Mutating a minibinder against Elongator complex protein 4

The target is Elongator complex protein 4 from Mesangiospermae.

Target sequence: MAATKPRTSSFSRNFSSAHSSKTPGFKHGPNGTTFISSGIPDLDKILCGGFPLGSLVLVMEDAEAPHHMLLLRNFMSQGLVHDQPLLYASPSRDPRGFLGTLPSPGASKDDKSRDNSTEQEKGLRIAWQYKKYFGDDQESANAIDSKYEFCNDFDLRRPFDRHFFSGKHVECVSILDSSSLSTLRDRCATFLSQVPRNDGNISSGGRIAIQSLCAPQCDHSNMEWEMLSFLRSLKSMVRSSNAVAVVTFPPSLLLPSFSKRWQHMADTLLSVRAIPDEDKELAKLLTGYQDMVGLLNVHKVAQLNTQVPKILEATTFSIKLQKRRYLVLECLNQAPVDASSGSSYGSTGSCSGSSKTASLEF

Starting binder sequence: DDDDDRDAVERIFRRFFGSDDADEAFLRHRDDDGNRYEFDFYFNDDDDRRYRFYFYKRNGRFYLFDYIRIDDDD

The two are predicted to dock like this:
């Protein structure tokens, strides 16, 4: 009996450099951190790479703007393009039906820059049809490009074909009834044990998407401690796995002190909101205001494997649906201008770190 | 009553789409407990856009928990 694999794990950087350039869906960052994409190019930039493997992402919902669903759809779609296992949980009787709404990758970035020509759209559509028929065997350029991109631009009006899912590892869980948390916990544990733990080669990264934990459809009274216990368990299981979990929840349905305990669990904490009525006039003054549908706030960015605290400088972003298809996040340029007649506030809210000098400008 | 509910869900719809306004909202379904609502929203434009929004009413408030587009792309 010969030893087969003596030392690949001790120098996984060396083996993974050649192999990971061929393994789509992972990006290496500082301090040994490996990212998967959020499915939103702007969000990956804002988060300085994406979602770290082993992290828990919480998204606070707004009752009047379900923009968390945009985040969930793009997160799930990106995982499927990269052949990453997916567990999706929701308060629906039929969570699998939701998969039919997941957006597929859109046209190339060059097509987006040339987007206002109807003649160009017609030409691209014809070429797309022919490429589909002749390119499937011979490394279809669209499919190959989508796989190799760390983050795609997903077209919210063009879902995947139904047959796309037949070869994918997708598990769906309903969390509608009162016994669902223990079921969800067991399913998450089983799912994460089935995602290959790689000790030297990253072969897959698991994605867990939980829609609307503590949803208004469910009677969650008297389950505050069970939900907190679930989140603690999930965080622990994800931390020891090659996985990311995204959990959304409606904070307005929780007691404020309980909501703060949930928020503390997050490695990355986001919120989405509708545009307040008072801010609609401000939105009209911003470029592209007719595409703006809401706001995204970044409250916390994951700091796994780092000793340096991150400083959140700009934390509020517009949510836009460019051409009613593509999710775009843009930094809002201004803090309140009337507080002191000061107007220069627009530092970047990204985790670039190079703009940290603005934190003490008196 | 039902007109107040329509006004509330239309406000939520407008916030979801930002500056876009639906021309009509139709209640398609309310469950027996009166807590689940399905509204169809129409744009009177060349695309005949139609969305089905799913609301849950709790403590006098509407929660938009999902939606689908139900008309075909042209």

All structures and binding outcomes here are computed predictions, with no measurements behind them.

The first mutant changes binder leucine 64 to glutamine. Leu64, in strand 4, rests against target Pro66 and shares a backbone hydrogen bond with target Ala63. Against the parent, here the starting design, the glutamine mutant loses on predicted affinity and is dropped. It cannot be placed reliably on the target, so its contacts are unknown. A polar amide may be a poor partner for the nonpolar proline ring.

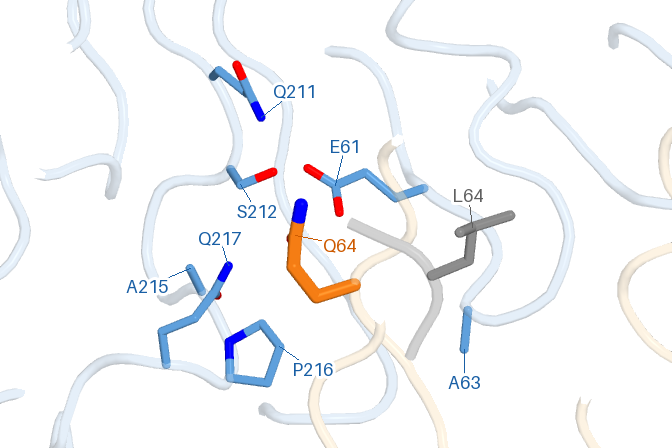
Leucine 64 to glutamine, overlaid on the parent's pose near target Ala63, Gln211 and Pro216, with the old side chain gray, the new one orange and target residues blue. These views use one predicted model apiece and draw its polar contacts as dashes; the description keeps to bonds found in a majority of the models.

The next mutation takes binder leucine 64 to lysine, again replacing the side chain that meets target Pro66. The predicted call: far worse, and Leu64 stays. No dependable pose emerges. Lysine has a long hydrocarbon stem, but its charged tip is probably costly to bury in the leucine's place.

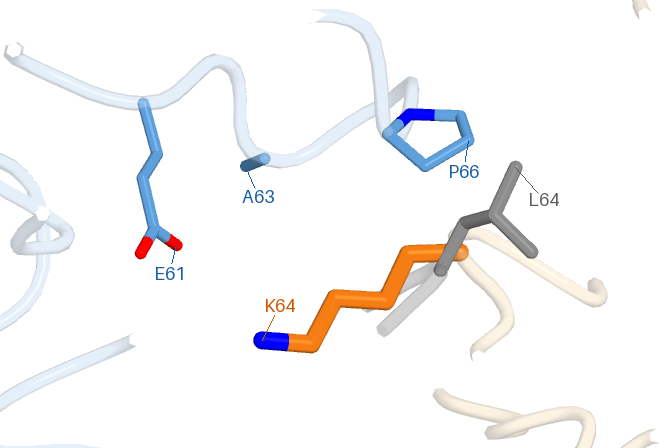
Leucine 64 to lysine, with target Glu61, Ala63 and Pro66.

Further along strand 4, a mutant changes binder arginine 69 to tryptophan. Arg69 lies against target Arg157, putting positive charges side by side. With this mutation, predicted binding goes up, and the mutant becomes the parent. Trp69 contacts target Leu156, Arg157 and Arg324 and hydrogen-bonds to the Arg324 backbone. The gain likely comes from removing the repulsion while offering a broad ring for the leucine and arginines to lie against.

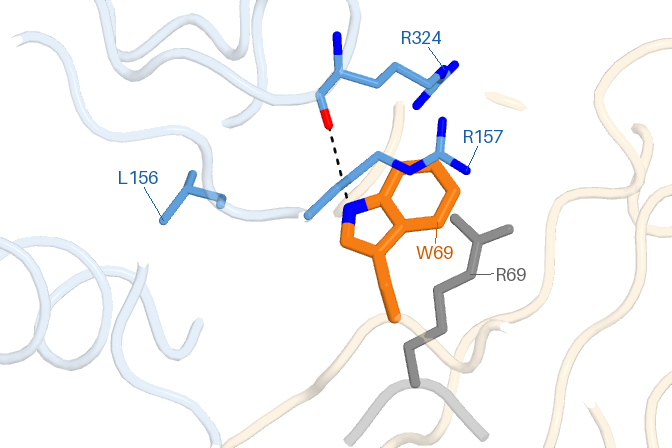
Arginine 69 to tryptophan, with target Leu156, Arg157 and Arg324.

In helix 1, the mutation is binder isoleucine 12 to glutamate. Ile12 leans on target Glu64. The glutamate mutant is expected to bind the target less well than the parent and is set aside. Glu12 puts a negative charge beside that of target Glu64, and binder Tyr63 loses touch with target Leu253. Repulsion between the acids is a plausible cause, as is the loss of nonpolar packing.

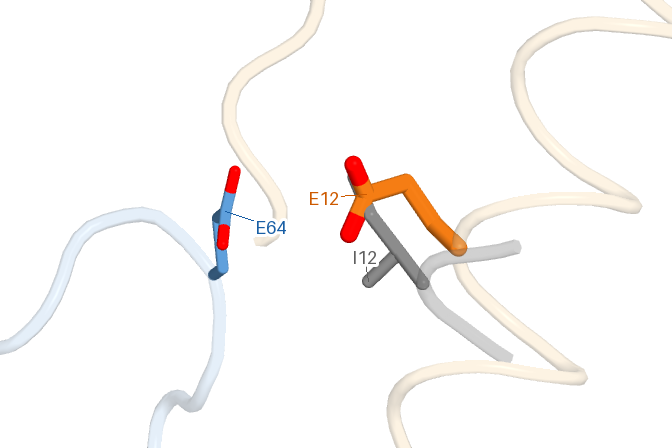
Isoleucine 12 to glutamate, with target Glu64.

Binder leucine 64 to glutamate is evaluated next. In this parent, Leu64 touches target Glu64 and Pro66 and keeps its backbone bond to target Ala63. The result is predicted to be a far looser binder than the parent, which is retained. The pose is too uncertain to read contacts from, but an acid would presumably suit neither the proline nor the glutamate on the target.

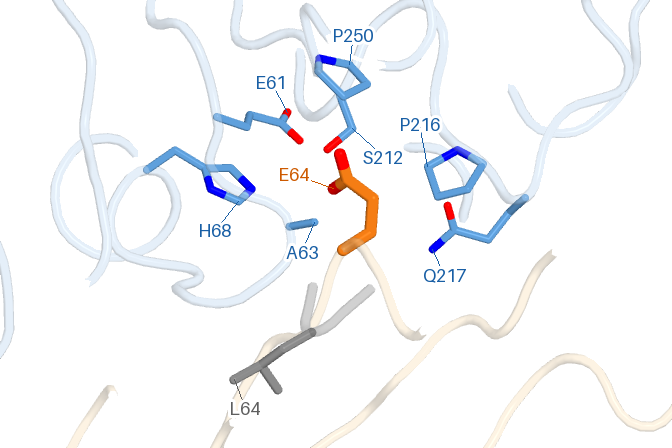
Leucine 64 to glutamate, overlaid on the parent's pose near target Glu61, Ala63, His68 and Pro216.

A double mutant changes binder phenylalanine 17 to methionine and isoleucine 68 to arginine. Phe17, in helix 1, only grazes target Val293, while Ile68, in strand 4, sits against target Thr101. Against the parent, this mutant wins on computed affinity, and both mutations are carried forward. Arg68 forms a salt bridge with target Asp94, hydrogen-bonds to its backbone and lies over target Gly97. Met17 brushes target Arg157 and Leu321. The binder repositions, and its Trp69 no longer rests on target Arg324. The new charge pair looks like a useful anchor, but neither mutation is tested alone, so the credit belongs to them jointly.

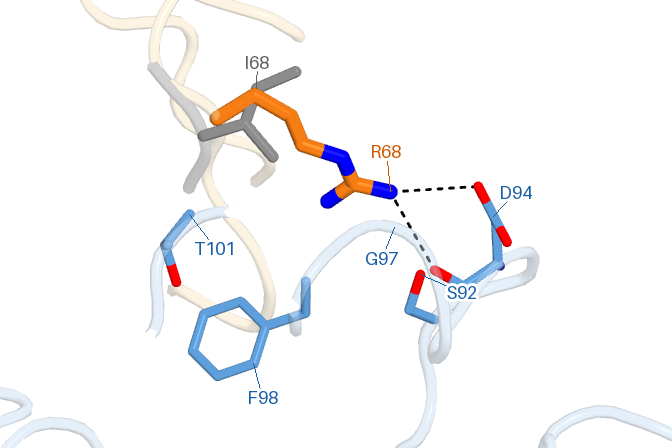
Isoleucine 68 to arginine, with the old binder overlaid on the new pose near target Asp94, Gly97 and Thr101.

Next comes binder arginine 61 to threonine, in strand 4, where Arg61 forms a salt bridge with target Glu64. The modelled call: far worse, so Arg61 is kept. Thr61 makes no lasting contact. The binder moves, bringing its Tyr67, Trp69 and Asp71 to target Pro66, Arg324 and Arg157, respectively. These additions apparently cannot replace a long, positive side chain reaching an acidic loop.

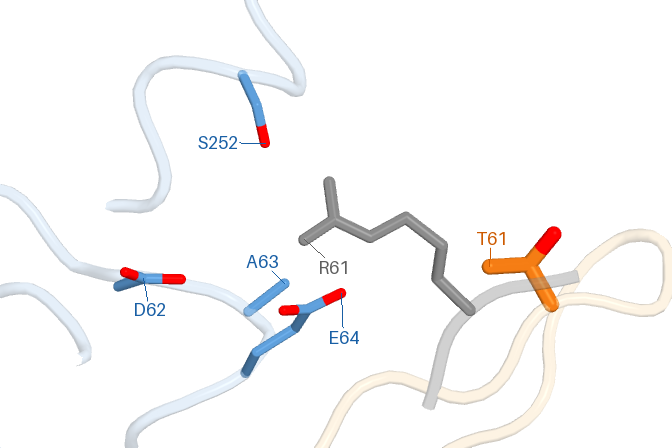
Arginine 61 to threonine, with target Asp62, Ala63, Glu64 and Ser252.

Another mutant combines binder leucine 64 to threonine with arginine 68 to threonine. Leu64 now nestles against target Pro66 and Met69, and Arg68 engages target Asp94 and Gly97. With these mutations, predicted binding goes down sharply, and the parent stands. In a shifted pose, Thr64 still touches target Pro66 and hydrogen-bonds to the target backbone at Ala63 and Glu64. Thr68 only skims target Arg73 and Thr101. Losing the Met69 packing or the Asp94 salt bridge could each explain the drop, and this mutant cannot separate them.

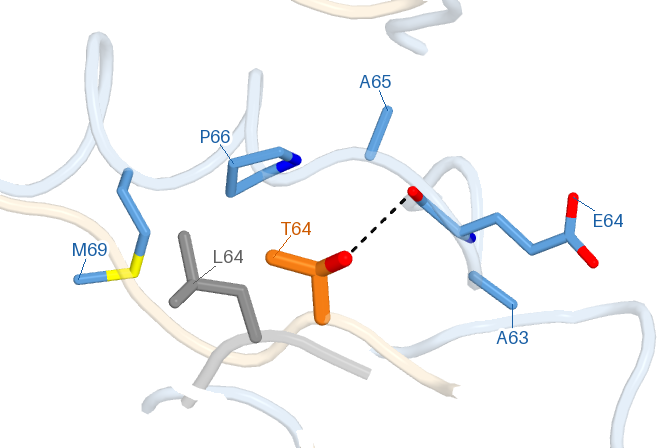
Leucine 64 to threonine, with target Ala63, Glu64, Pro66 and Met69.

Binder phenylalanine 62 to leucine is then paired with leucine 64 to serine, both in strand 4. Phe62 has only a glancing contact with target Ala63, while Leu64 meets target Pro66 and Met69. This mutant is expected to bind the target far less well and is discarded. Leu62 lightly touches target Ala63 and Glu64. Ser64 makes a backbone hydrogen bond with target Ala63 and contacts target Glu64, but gives up the leucine's nonpolar partners. That fits a need for hydrophobic bulk at position 64, although position 62 may contribute.

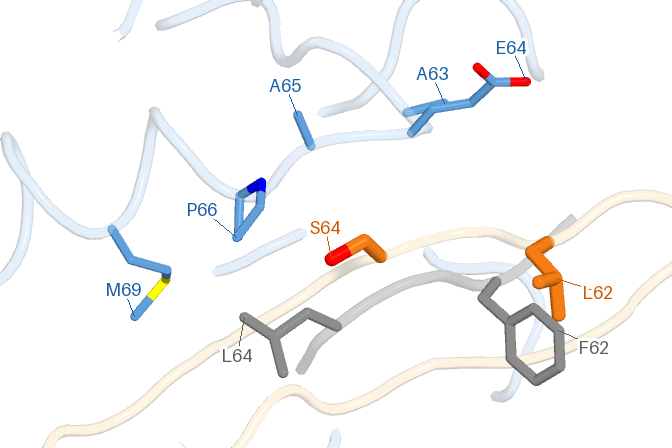
Leucine 64 to serine and phenylalanine 62 to leucine, with target Ala63, Glu64, Pro66 and Met69.

The mutation under evaluation is now binder phenylalanine 43 to tyrosine, in strand 2, where the ring lies against target Arg157. The resulting binder is computed to be much looser than the parent, so Phe43 remains. Tyr43 has no stable contact, the pose changes, and binder Asp71 pairs with target Arg157. Perhaps the added hydroxyl does not fit the old arrangement, but the contacts do not show why so small a change costs so much.

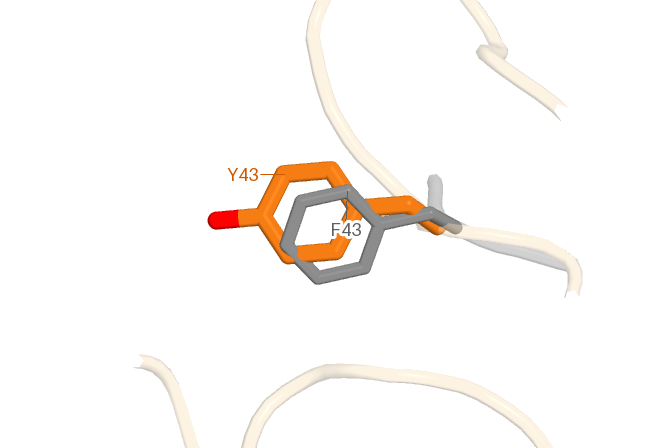
Phenylalanine 43 to tyrosine, with the old binder overlaid on the new pose and no target residue near enough to draw.

The next mutant changes binder isoleucine 12 to threonine and aspartate 66 to threonine. Ile12 touches target Glu64 and Pro66, and Asp66, in strand 4, sits against target Ser92 and hydrogen-bonds to it. Against the parent, the mutant loses heavily on predicted affinity and is not kept. Thr12 has no consistent partner, and Thr66 stays beside Ser92 without the hydrogen bond. Binder Arg49 also comes near the like charge of target Arg157. Either mutation could be responsible.

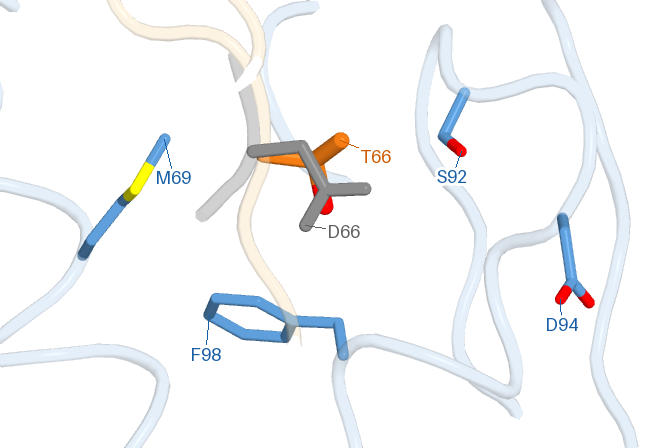
Aspartate 66 to threonine, with target Met69, Ser92, Asp94 and Phe98.

Binder phenylalanine 62 to leucine is now combined with leucine 64 to arginine. In the parent, Phe62 grazes target Ala63, and Leu64 covers target Pro66 and Met69. The computed call: far worse, leaving the parent unchanged. There is no trustworthy pose. Lysine and glutamate at position 64 behave the same way, which suggests that charge is unwelcome there, though the arginine is not tested alone.

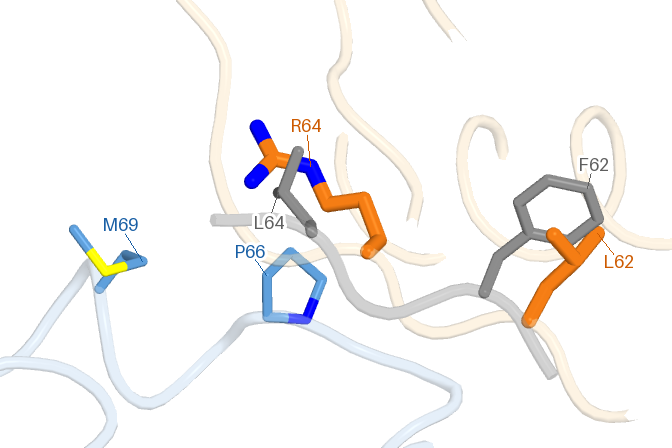
Leucine 64 to arginine and phenylalanine 62 to leucine, with target Pro66 and Met69.

A further pair is binder arginine 11 to glutamate, in helix 1, and aspartate 20 to asparagine, in a loop. Arg11 forms a salt bridge with target Glu64, and Asp20 with target Lys284. With these mutations, predicted binding stays about level, and the parent is kept. Glu11 finds target Lys280, while Asn20 has no regular contact. Binder Met17 gains a backbone hydrogen bond to target Arg157, and binder Arg15 leaves target Ala274. The gains may offset the losses, or these salt bridges may contribute little.

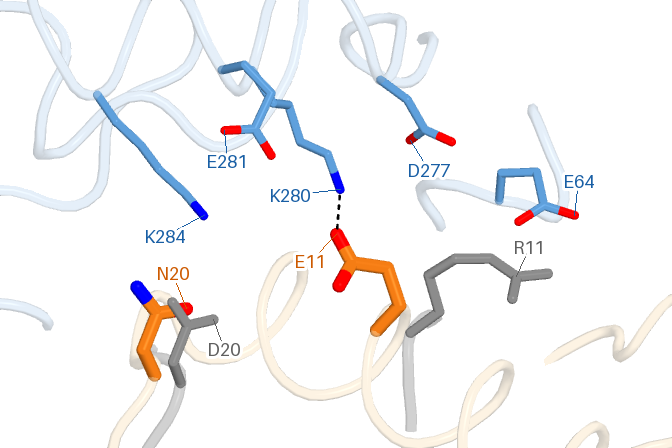
Arginine 11 to glutamate and aspartate 20 to asparagine, with target Glu64, Lys280 and Lys284.

In strand 3, the mutation is binder tyrosine 56 to leucine. Tyr56 lies across target Pro216 and Gln217. The leucine mutant is expected to bind the target much more weakly and is dropped. Leu56 reaches the same residues, but the binder shifts, its Tyr67 meeting target Pro66 and its Arg15 leaving target Ala274. The contacts alone do not explain the loss. Aromatic rings often stack well on proline, and a branched leucine may be a poor substitute.

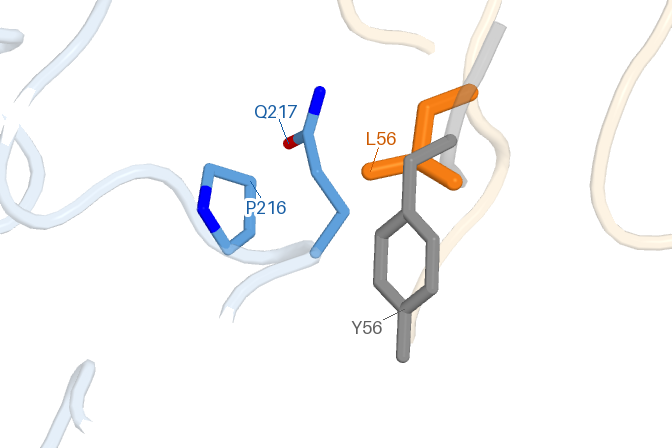
Tyrosine 56 to leucine, with target Pro216 and Gln217.

Binder tyrosine 67 to methionine is evaluated next, in strand 4. Tyr67 contacts target Arg73, Phe98 and Thr101 and hydrogen-bonds to Arg73. The result is predicted to be a tighter binder than the parent and replaces it. Met67 keeps the Phe98 and Thr101 contacts and lets go of Arg73, while binder Arg61 settles against target Ala63. A flexible, nonpolar side chain may fit beside Phe98 more easily, enough to outweigh the lost hydrogen bond.

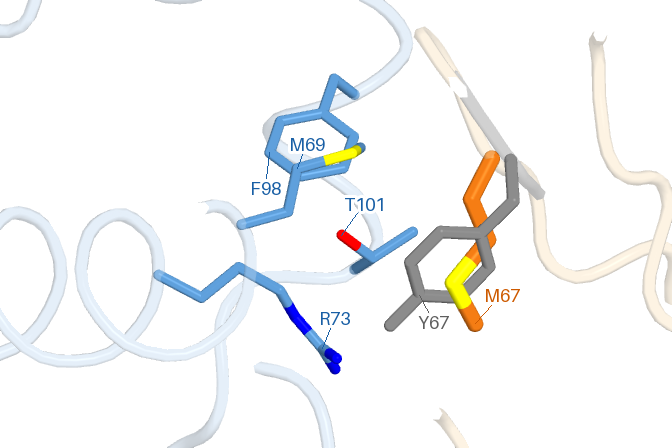
Tyrosine 67 to methionine, with target Met69, Arg73, Phe98 and Thr101.

Another mutant changes binder asparagine 35 to aspartate, in a loop, and tyrosine 54 to isoleucine, in strand 3. Neither original residue has a persistent contact with the target. Against the parent, the mutant loses by a wide margin on modelled affinity and is discarded. The new residues do not engage the target either, yet the pose moves and helix 1 changes partners. Binder Ile12 leaves target Pro66, and binder Arg15 trades hydrogen bonds with target Glu64 and His67 for a salt bridge with target Asp62. An indirect effect on the binder's fold is possible, but it cannot be assigned to either mutation.

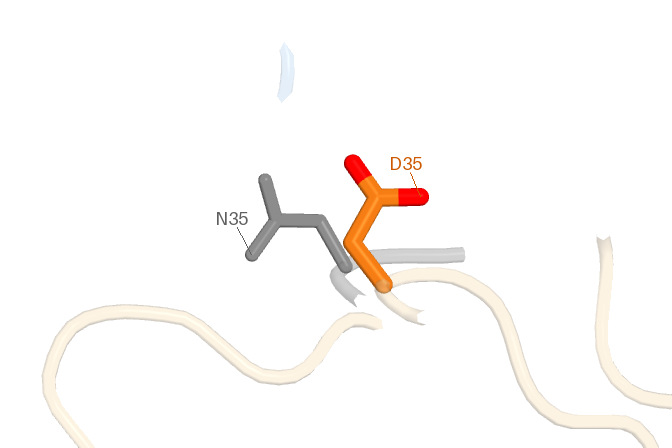
Asparagine 35 to aspartate, with no target residue near enough to draw.

The best design carries arginine 69 to tryptophan, phenylalanine 17 to methionine, isoleucine 68 to arginine and tyrosine 67 to methionine. It is predicted to bind far better than the starting design, and its interface is modelled with confidence.

Final binder sequence: DDDDDRDAVERIFRRFMGSDDADEAFLRHRDDDGNRYEFDFYFNDDDDRRYRFYFYKRNGRFYLFDMRWIDDDD

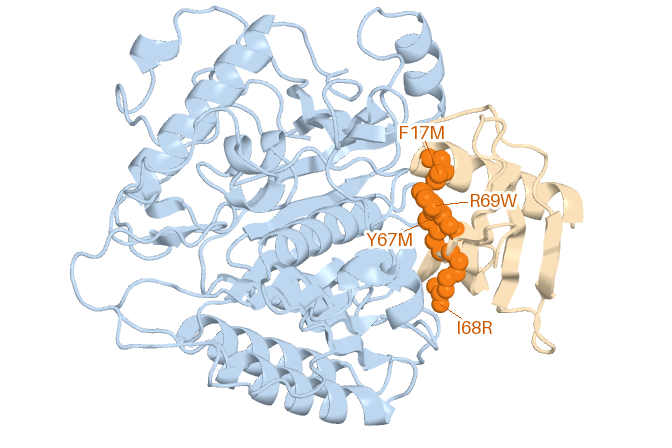
The whole final complex, with the target pale blue, the binder pale orange and side chains that differ from the start as orange spheres.

The predictions favor an interface built around binder strand 4. Position 64 appears to need a nonpolar side chain such as leucine against target Pro66 and Met69, since every mutant with a polar or charged residue there fares worse. Methionine is favored over tyrosine at 67, beside target Phe98 and Thr101, and tryptophan over arginine at 69, where it ends up against target Arg157, Arg158 and Pro159. Arginine suits position 61, by the target loop holding Ala63 and Glu64. It also seems to suit 68, opposite target Asp94, though that evidence comes only from double mutants.

Around that strand, the predictions favor binder Ile12 on target Glu64 and Pro66, binder Phe43 on target Arg157, and binder Tyr56 on target Pro216 and Gln217. They tolerate the paired charge changes at binder positions 11 and 20. They disfavor placing like charges beside target Glu64 or Arg157 and making the binder's packing residues at 12 and 64 polar. Mild-looking changes also call for caution, because an added hydroxyl at 43 and the paired mutations at the noncontacting positions 35 and 54 both bring large predicted losses.